Q: What surface does this minibinder cover on its target, an acyl dehydratase from Actinomycetes?

Target: MRREFSQIGIGDEIEEQSHRPTQVQLFRYSAVTWNSHRIHYDRPYAEKEGYPDVLVQSHLHGAFLTKLCTDWMGEDGRLVRLALRVRRFAVPGDVLVCRGTVVDKAVVDGEGRVTLRLEEVRSDGEVCAPGEAVVAFPLAET

Starting binder: FSEYIAKSDSKTGLLVLEGDPENYKPITLAQIAIIWAEIEGDEKGLSPEESIARLKKRKPQLFKNQ

Co-folded model of the target and the binder:
Amino acid sequence: MRREFSQIGIGDEIEEQSHRPTQVQLFRYSAVTWNSHRIHYDRPYAEKEGYPDVLVQSHLHGAFLTKLCTDWMGEDGRLVRLALRVRRFAVPGDVLVCRGTVVDKAVVDGEGRVTLRLEEVRSDGEVCAPGEAVVAFPLAET
Amino acid sequence: FSEYIAKSDSKTGLLVLEGDPENYKPITLAQIAIIWAEIEGDEKGLSPEESIARLKKRKPQLFKNQ
């Protein structure tokens, strides 16, 4: 899919995505990132720290929002910047909904740049991770 | 729970968390996409190789700097 800068509007909502992280996903993610922190795979340890289960990695929350952006931007898009804050933890079995809105567009350095406001929301309605991203697109000759 | 700022670097394609006290190896946007494609492909009975091949056709932009 190819997305055109000129067709993107401020206020556009991008297609939502949902994830239900599993213990297997957390295991794979810790392994690929060499993250050995016990809180992500050792439930007794997490419970001693006051959590109900092992935690989804902060980097994995970022990966969910990254996927939202890279799926939306298409073949010609480039993710220039992504920022998020993880304000609430998530555990395996939680449903996390990722959504975004176009809040700005501008021509910068000869390319079209779009700013997205992002949210990762738990099924209980609480925002788990607010974020933002900048995606660059080539300009069409017009 | 601690707040973290994740950043991506367009030159390297890495997803990096700023301020996270954990020691970890950052991974590329392409590596993230491969993990998801392998999980989804396994649910559909695809081999890892077929899942990655389909991903590369669908998102070639993630593999240009790899």

A: It covers the target strand from R78 to V86, the neighboring helices around Y29 and A63, and nearby loops. All structures and binding effects here are computed, not measured.

Q: What do E40→W, K59→H and Q61→H do to the starting binder?

A: They are expected to reduce affinity. Binder K59 had a salt bridge with target D71, Q61 hydrogen-bonded to target G74's backbone, and E40 only grazed target K67. The variant has no reliable pose to show which change matters.

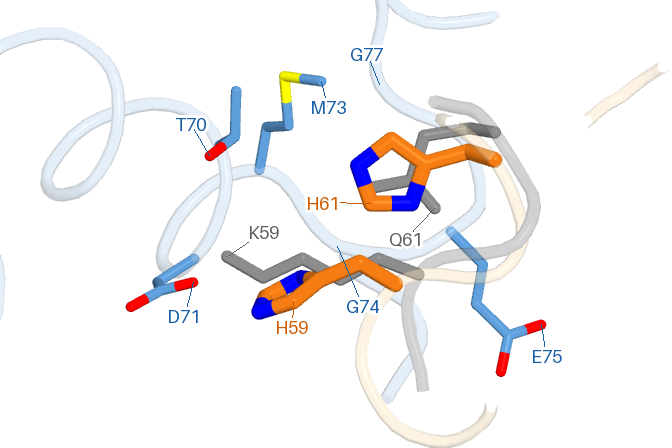
Q61→H and K59→H near target D71 and G74, with old side chains gray, new ones orange and target residues blue. Here and below, any dashes link polar atoms that lie close in one sampled model; the text goes by what most predictions agree on, which may be fewer bonds.

Q: And Y24→D, I39→D and K59→L?

A: The modelled interaction gets weaker. Binder Y24 rested against target N35, I39 skimmed target Q25 and R28, and leucine cannot replace K59's salt bridge. The new contacts are uncertain.

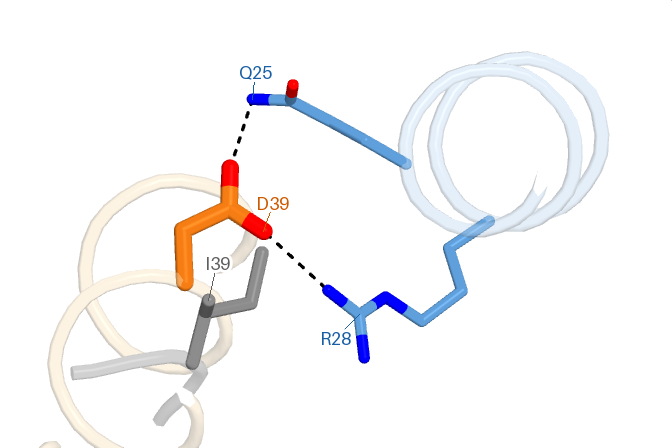
I39→D beside target Q25 and R28.

Q: What about K59→D alone?

A: It is predicted to be harmful. No dependable pose emerges, but an acid in this loop plausibly turns attraction to target D71 into repulsion.

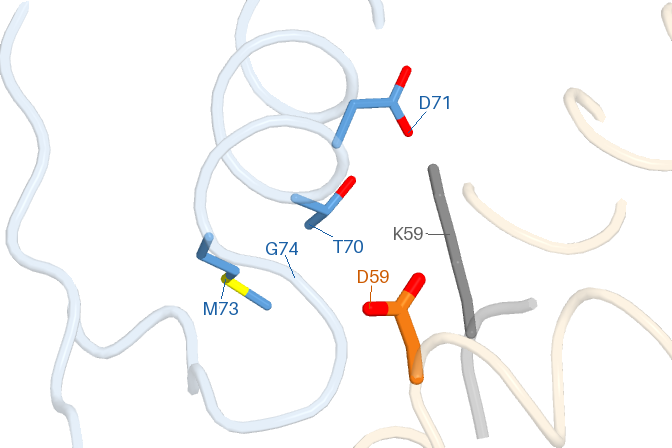
K59→D beside target T70 and D71.

Q: And its neighbor, P60→H?

A: Weaker binding is predicted. The proline lay against target E75 and may stiffen the binder's loop; the histidine cannot be placed with confidence.

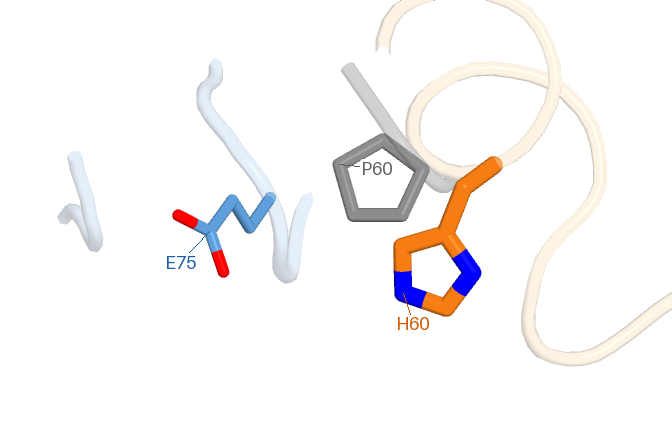
P60→H near target E75, overlaid on the earlier pose.

Q: What does S8→Y do?

A: It is expected to enhance affinity greatly, and this variant becomes the running best. Serine, in the binder's first strand, hardly reached the target. Tyrosine lies across target L79, V80 and R81, while its backbone hydrogen-bonds to that of L82. Binder S10 also gains a hydrogen bond to target V80. The broad ring probably helps hold the strands together.

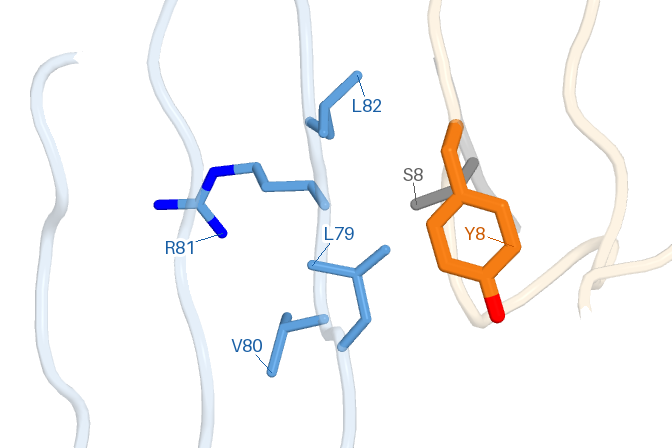
S8→Y beside target L79, V80, R81 and L82.

Q: From there, what about F1→M, I5→S and Y8→S?

A: The modelled interaction gets much weaker, with no trustworthy pose. Besides Y8, the binder gives up F1's ring, which nestled among target Y51, L55 and V86 through F89. Binder I5 had little contact to lose.

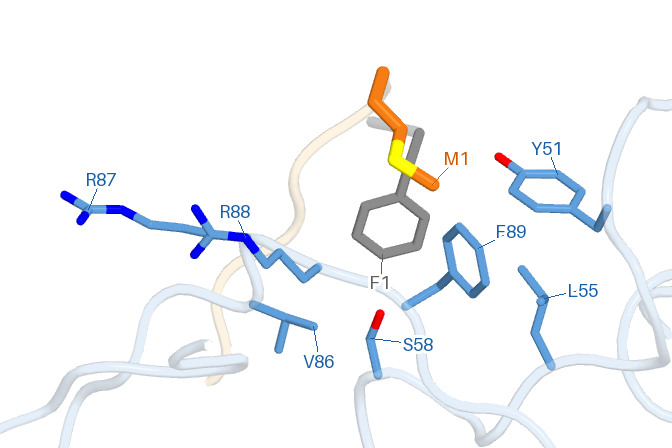
F1→M near target Y51, L55 and F89, overlaid on the earlier pose.

Q: How do A6→E, D42→L and Q61→D fare?

A: Together they are predicted to be harmful. Binder E6 keeps its strand pairing and reaches target H59 and G62. However, D42's salt bridge to target R28 disappears, as do Q61's contacts with target G74 and E75, and these losses may outweigh the gains.

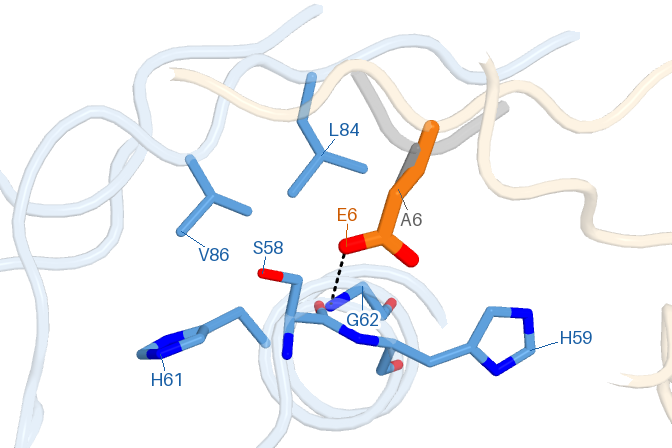
A6→E among target H59, G62 and L84.

Q: And Y4→F, Y8→A and Q61→Y?

A: A large drop in affinity is expected. The new arrangement is uncertain, but alanine is too small to cover target L79 through R81 as Y8 did. The other mutations may contribute.

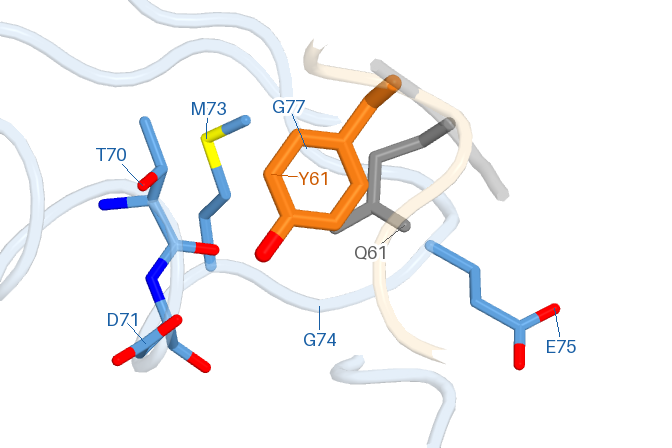
Q61→Y near target G74 and E75, overlaid on the earlier pose.

Q: What happens with E3→F, Y4→D and Y8→V?

A: This variant is predicted to bind far more weakly. Phenylalanine forfeits E3's salt bridges to target R85 and R87. Binder D4 hydrogen-bonds to target S58, and V8 touches only target L79. Backbone pairing disappears at binder positions 4, 8 and 10, suggesting a loosened strand.

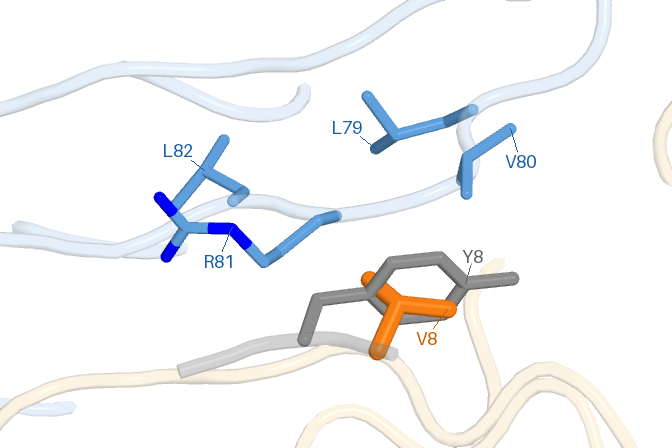
Y8→V beside target L79 through L82.

Q: What about I27→S, I39→E and P60→K?

A: They are expected to reduce affinity sharply. Binder I27 sat against target T33 and H59, I39 against target Q25 and R28, and P60 against target E75. Polar replacements may sacrifice that packing, though no reliable pose confirms it.

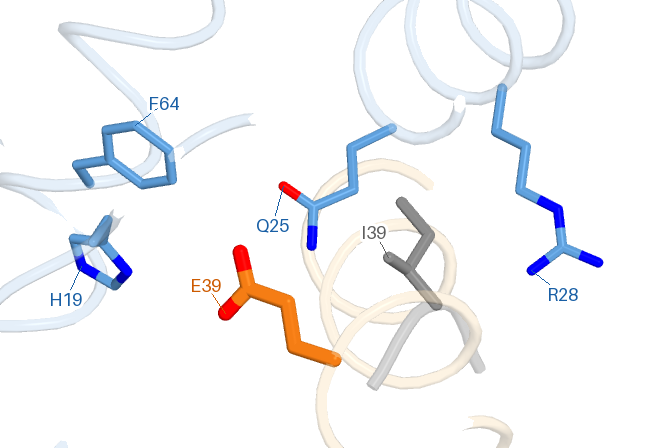
I39→E near target Q25 and R28, overlaid on the earlier pose.

Q: And F1→Q, Y8→A and Q61→Y?

A: The modelled interaction weakens. Binder Y61 still meets target E75, but Q1 and A8 merely brush the surface. Backbone bonds to target L84 and V86 also go, as though the old rings had pinned both ends of the binder's strand.

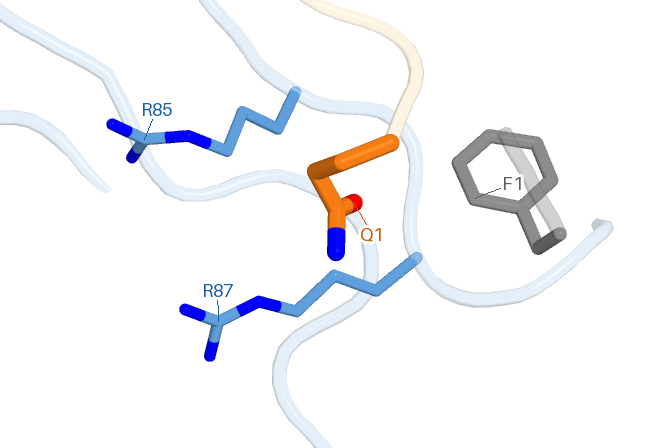
F1→Q near target R85 and R87, with the old binder overlaid on the new pose.

Q: How about A6→F, Y8→L and Q61→Y?

A: The set is predicted to be harmless but no better, so it is not kept. Binder L8 retains contact with target L79 and pairing with L82, although S10 lets go of target V80. Binder F6 adds packing against target H59, G62 and L82, which may compensate.

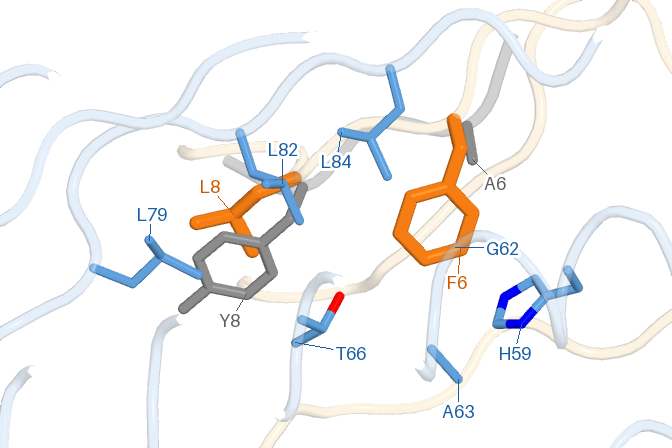
A6→F and Y8→L among target H59, G62, L79 and L82.

Q: And F1→L, Y8→L and E38→K?

A: Predicted binding is essentially unchanged, and the running best stays. Binder L1 still reaches target Y51 and F89, L8 preserves the pairing with target L82, and K38 makes no lasting contact. Leucine seems bulky and hydrophobic enough to stand in for both rings.

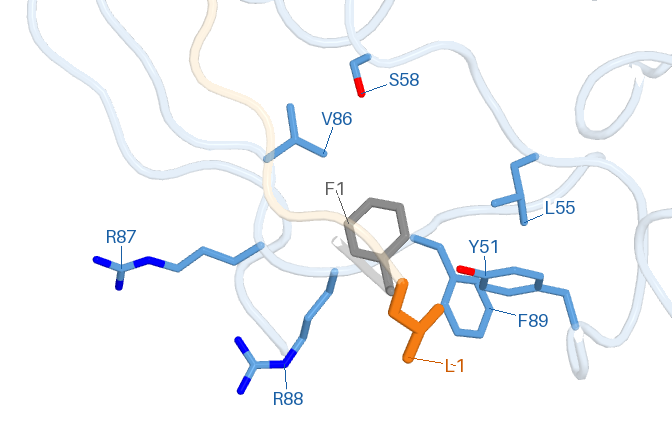
F1→L among target Y51, L55 and F89.

Q: What do F1→Q, E3→L and Y8→S do?

A: They are expected to reduce affinity. Glutamine misses the patch around target Y51, leucine cannot form salt bridges with target R85 and R87, and serine scarcely reaches the surface. Strand pairing erodes too.

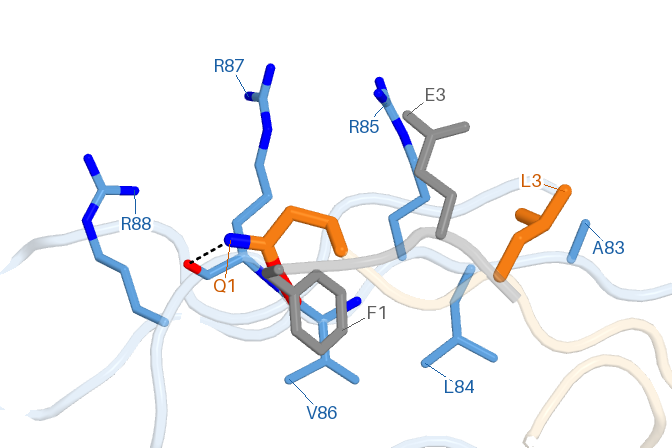
F1→Q and E3→L near target R85 and R87, with the old binder overlaid on the new pose.

Q: What about L15→G, V16→K and K59→A?

A: This combination is predicted to be very harmful. Binder L15, in the second strand, covered target H59, G62 and A63; glycine loses that packing and may loosen the strand. Position 16 hardly engages either way, while A59 drops the salt bridge to target D71.

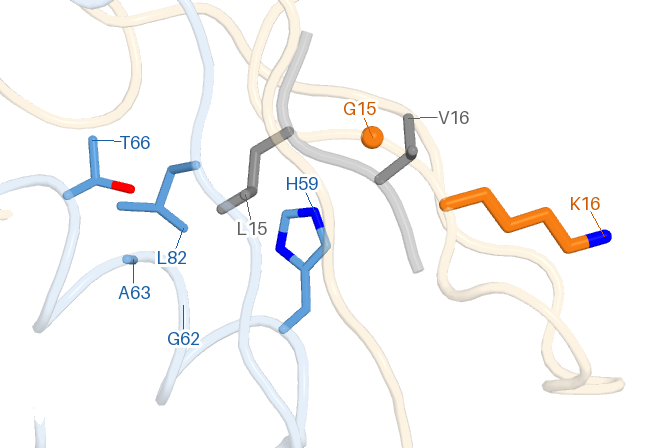
L15→G and V16→K near target H59, G62 and A63.

Q: And Y8→S, I39→D and Q61→Y?

A: Much weaker binding is predicted. The binder shifts, with D39 hydrogen-bonding to target H19 and Y61 to target T70. These bonds apparently cannot make up for losing Y8's packing, F1's contact with target Y51 and E3's bridge to target R87.

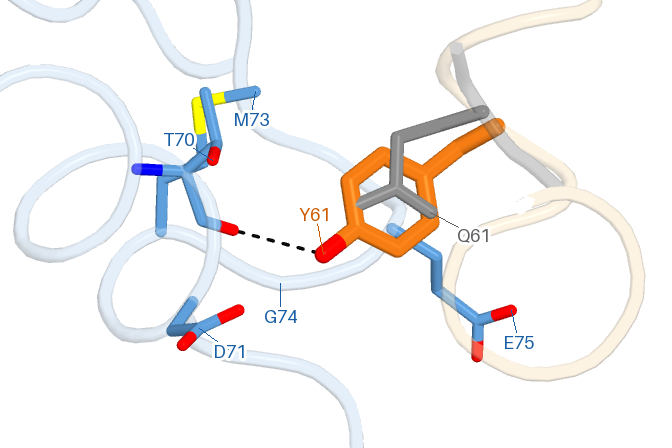
Q61→Y near target T70, M73, G74 and E75.

Q: How do A6→V, I27→L and W36→L fare?

A: The modelled interaction gets much stronger, and all three enter the running best. Binder V6 adds contact with target S58 while staying paired with L84, and L27 picks up target Y29. In the binder's helix, L36 keeps target F64 and K67 but trades Q25 and L60 for A63. A better hydrophobic fit is plausible, though no single mutation can take the credit.

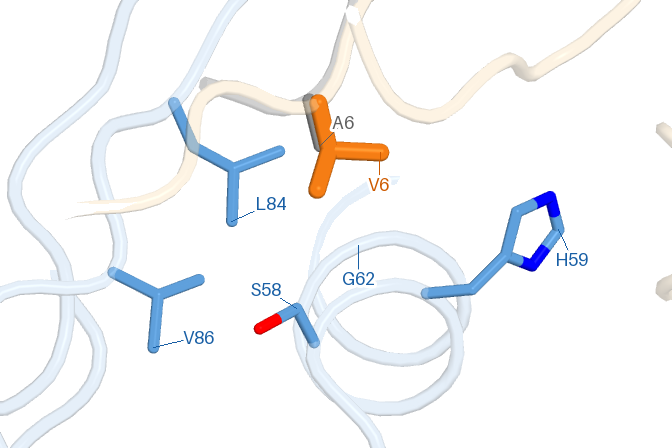
A6→V among target S58, G62 and L84.

Q: On that background, what about Y24→T, E38→I and D42→L?

A: The variant is predicted to bind more tightly and becomes the running best. Binder T24 keeps a hydrogen bond to target N35 and adds contact with T33. Binder E22 now bonds to target N35 too, perhaps because the smaller residue lets the loop settle. Binder L42 leans on target R28 in place of a salt bridge, and I38 has no stable contact. Their separate effects are unknown.

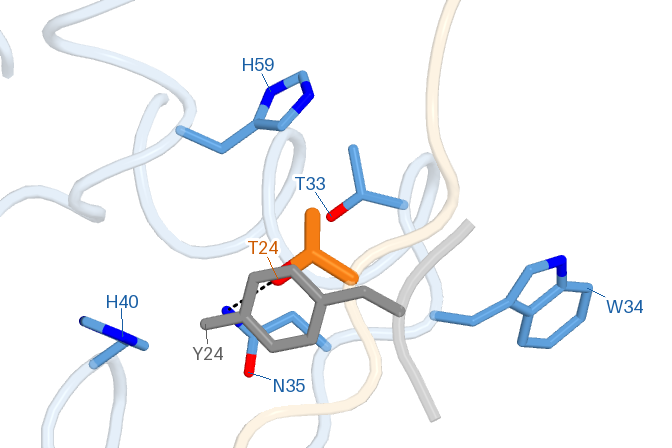
Y24→T among target T33, N35 and H59.

Q: And F1→I, Y8→E and E22→T?

A: They are expected to reduce affinity greatly. The binder shifts: I1 meets target R85 instead of the hydrophobic patch, E8 loses the pairing with target L82, and T22 lacks the hydrogen bonds to target N35 and H40.

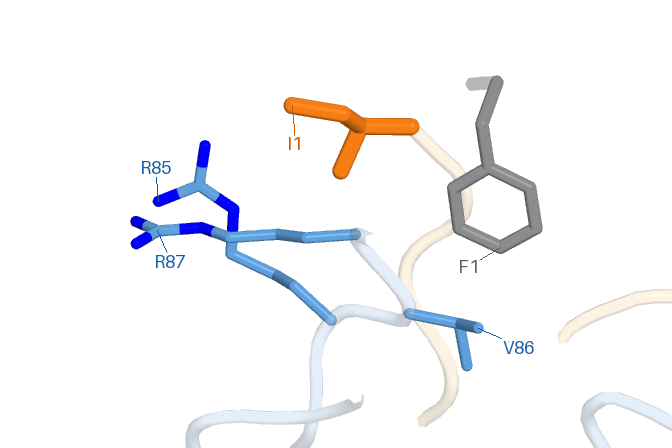
F1→I near target R85, V86 and R87, with the old binder overlaid on the new pose.

Q: Which design comes out best overall?

A: The one carrying S8→Y, A6→V, I27→L, W36→L, Y24→T, E38→I and D42→L, which is predicted to bind far more tightly than the start.

Its sequence: FSEYIVKYDSKTGLLVLEGDPENTKPLTLAQIAIILAIIEGLEKGLSPEESIARLKKRKPQLFKNQ

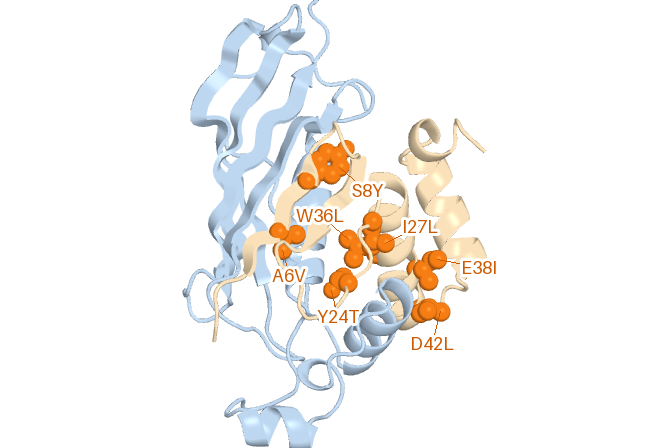
The final complex, with the target pale blue, the binder pale orange and changed side chains as orange spheres.

Q: So what does this target want from a binder?

A: The predictions favor a strand paired with target V80 through V86, held by bulky side chains at binder positions 1 and 8. Tyrosine at 8 has the clearest support, phenylalanine suits 1, and leucine appears tolerated at both. They also favor aliphatic residues at binder positions 6, 15, 27 and 36 against the target's helices, and hydrogen-bonding side chains at 22 and 24 near target N35.

The preferred charges are an acid at binder position 3, facing target R85 and R87, and lysine at 59, facing target D71. The predictions argue against small or charged residues at 8, glutamine at 1, glycine at 15, acids at 39 or 59, and histidine at 60. Only positions 8, 59 and 60 are mutated alone, so the other preferences are inferred from combinations.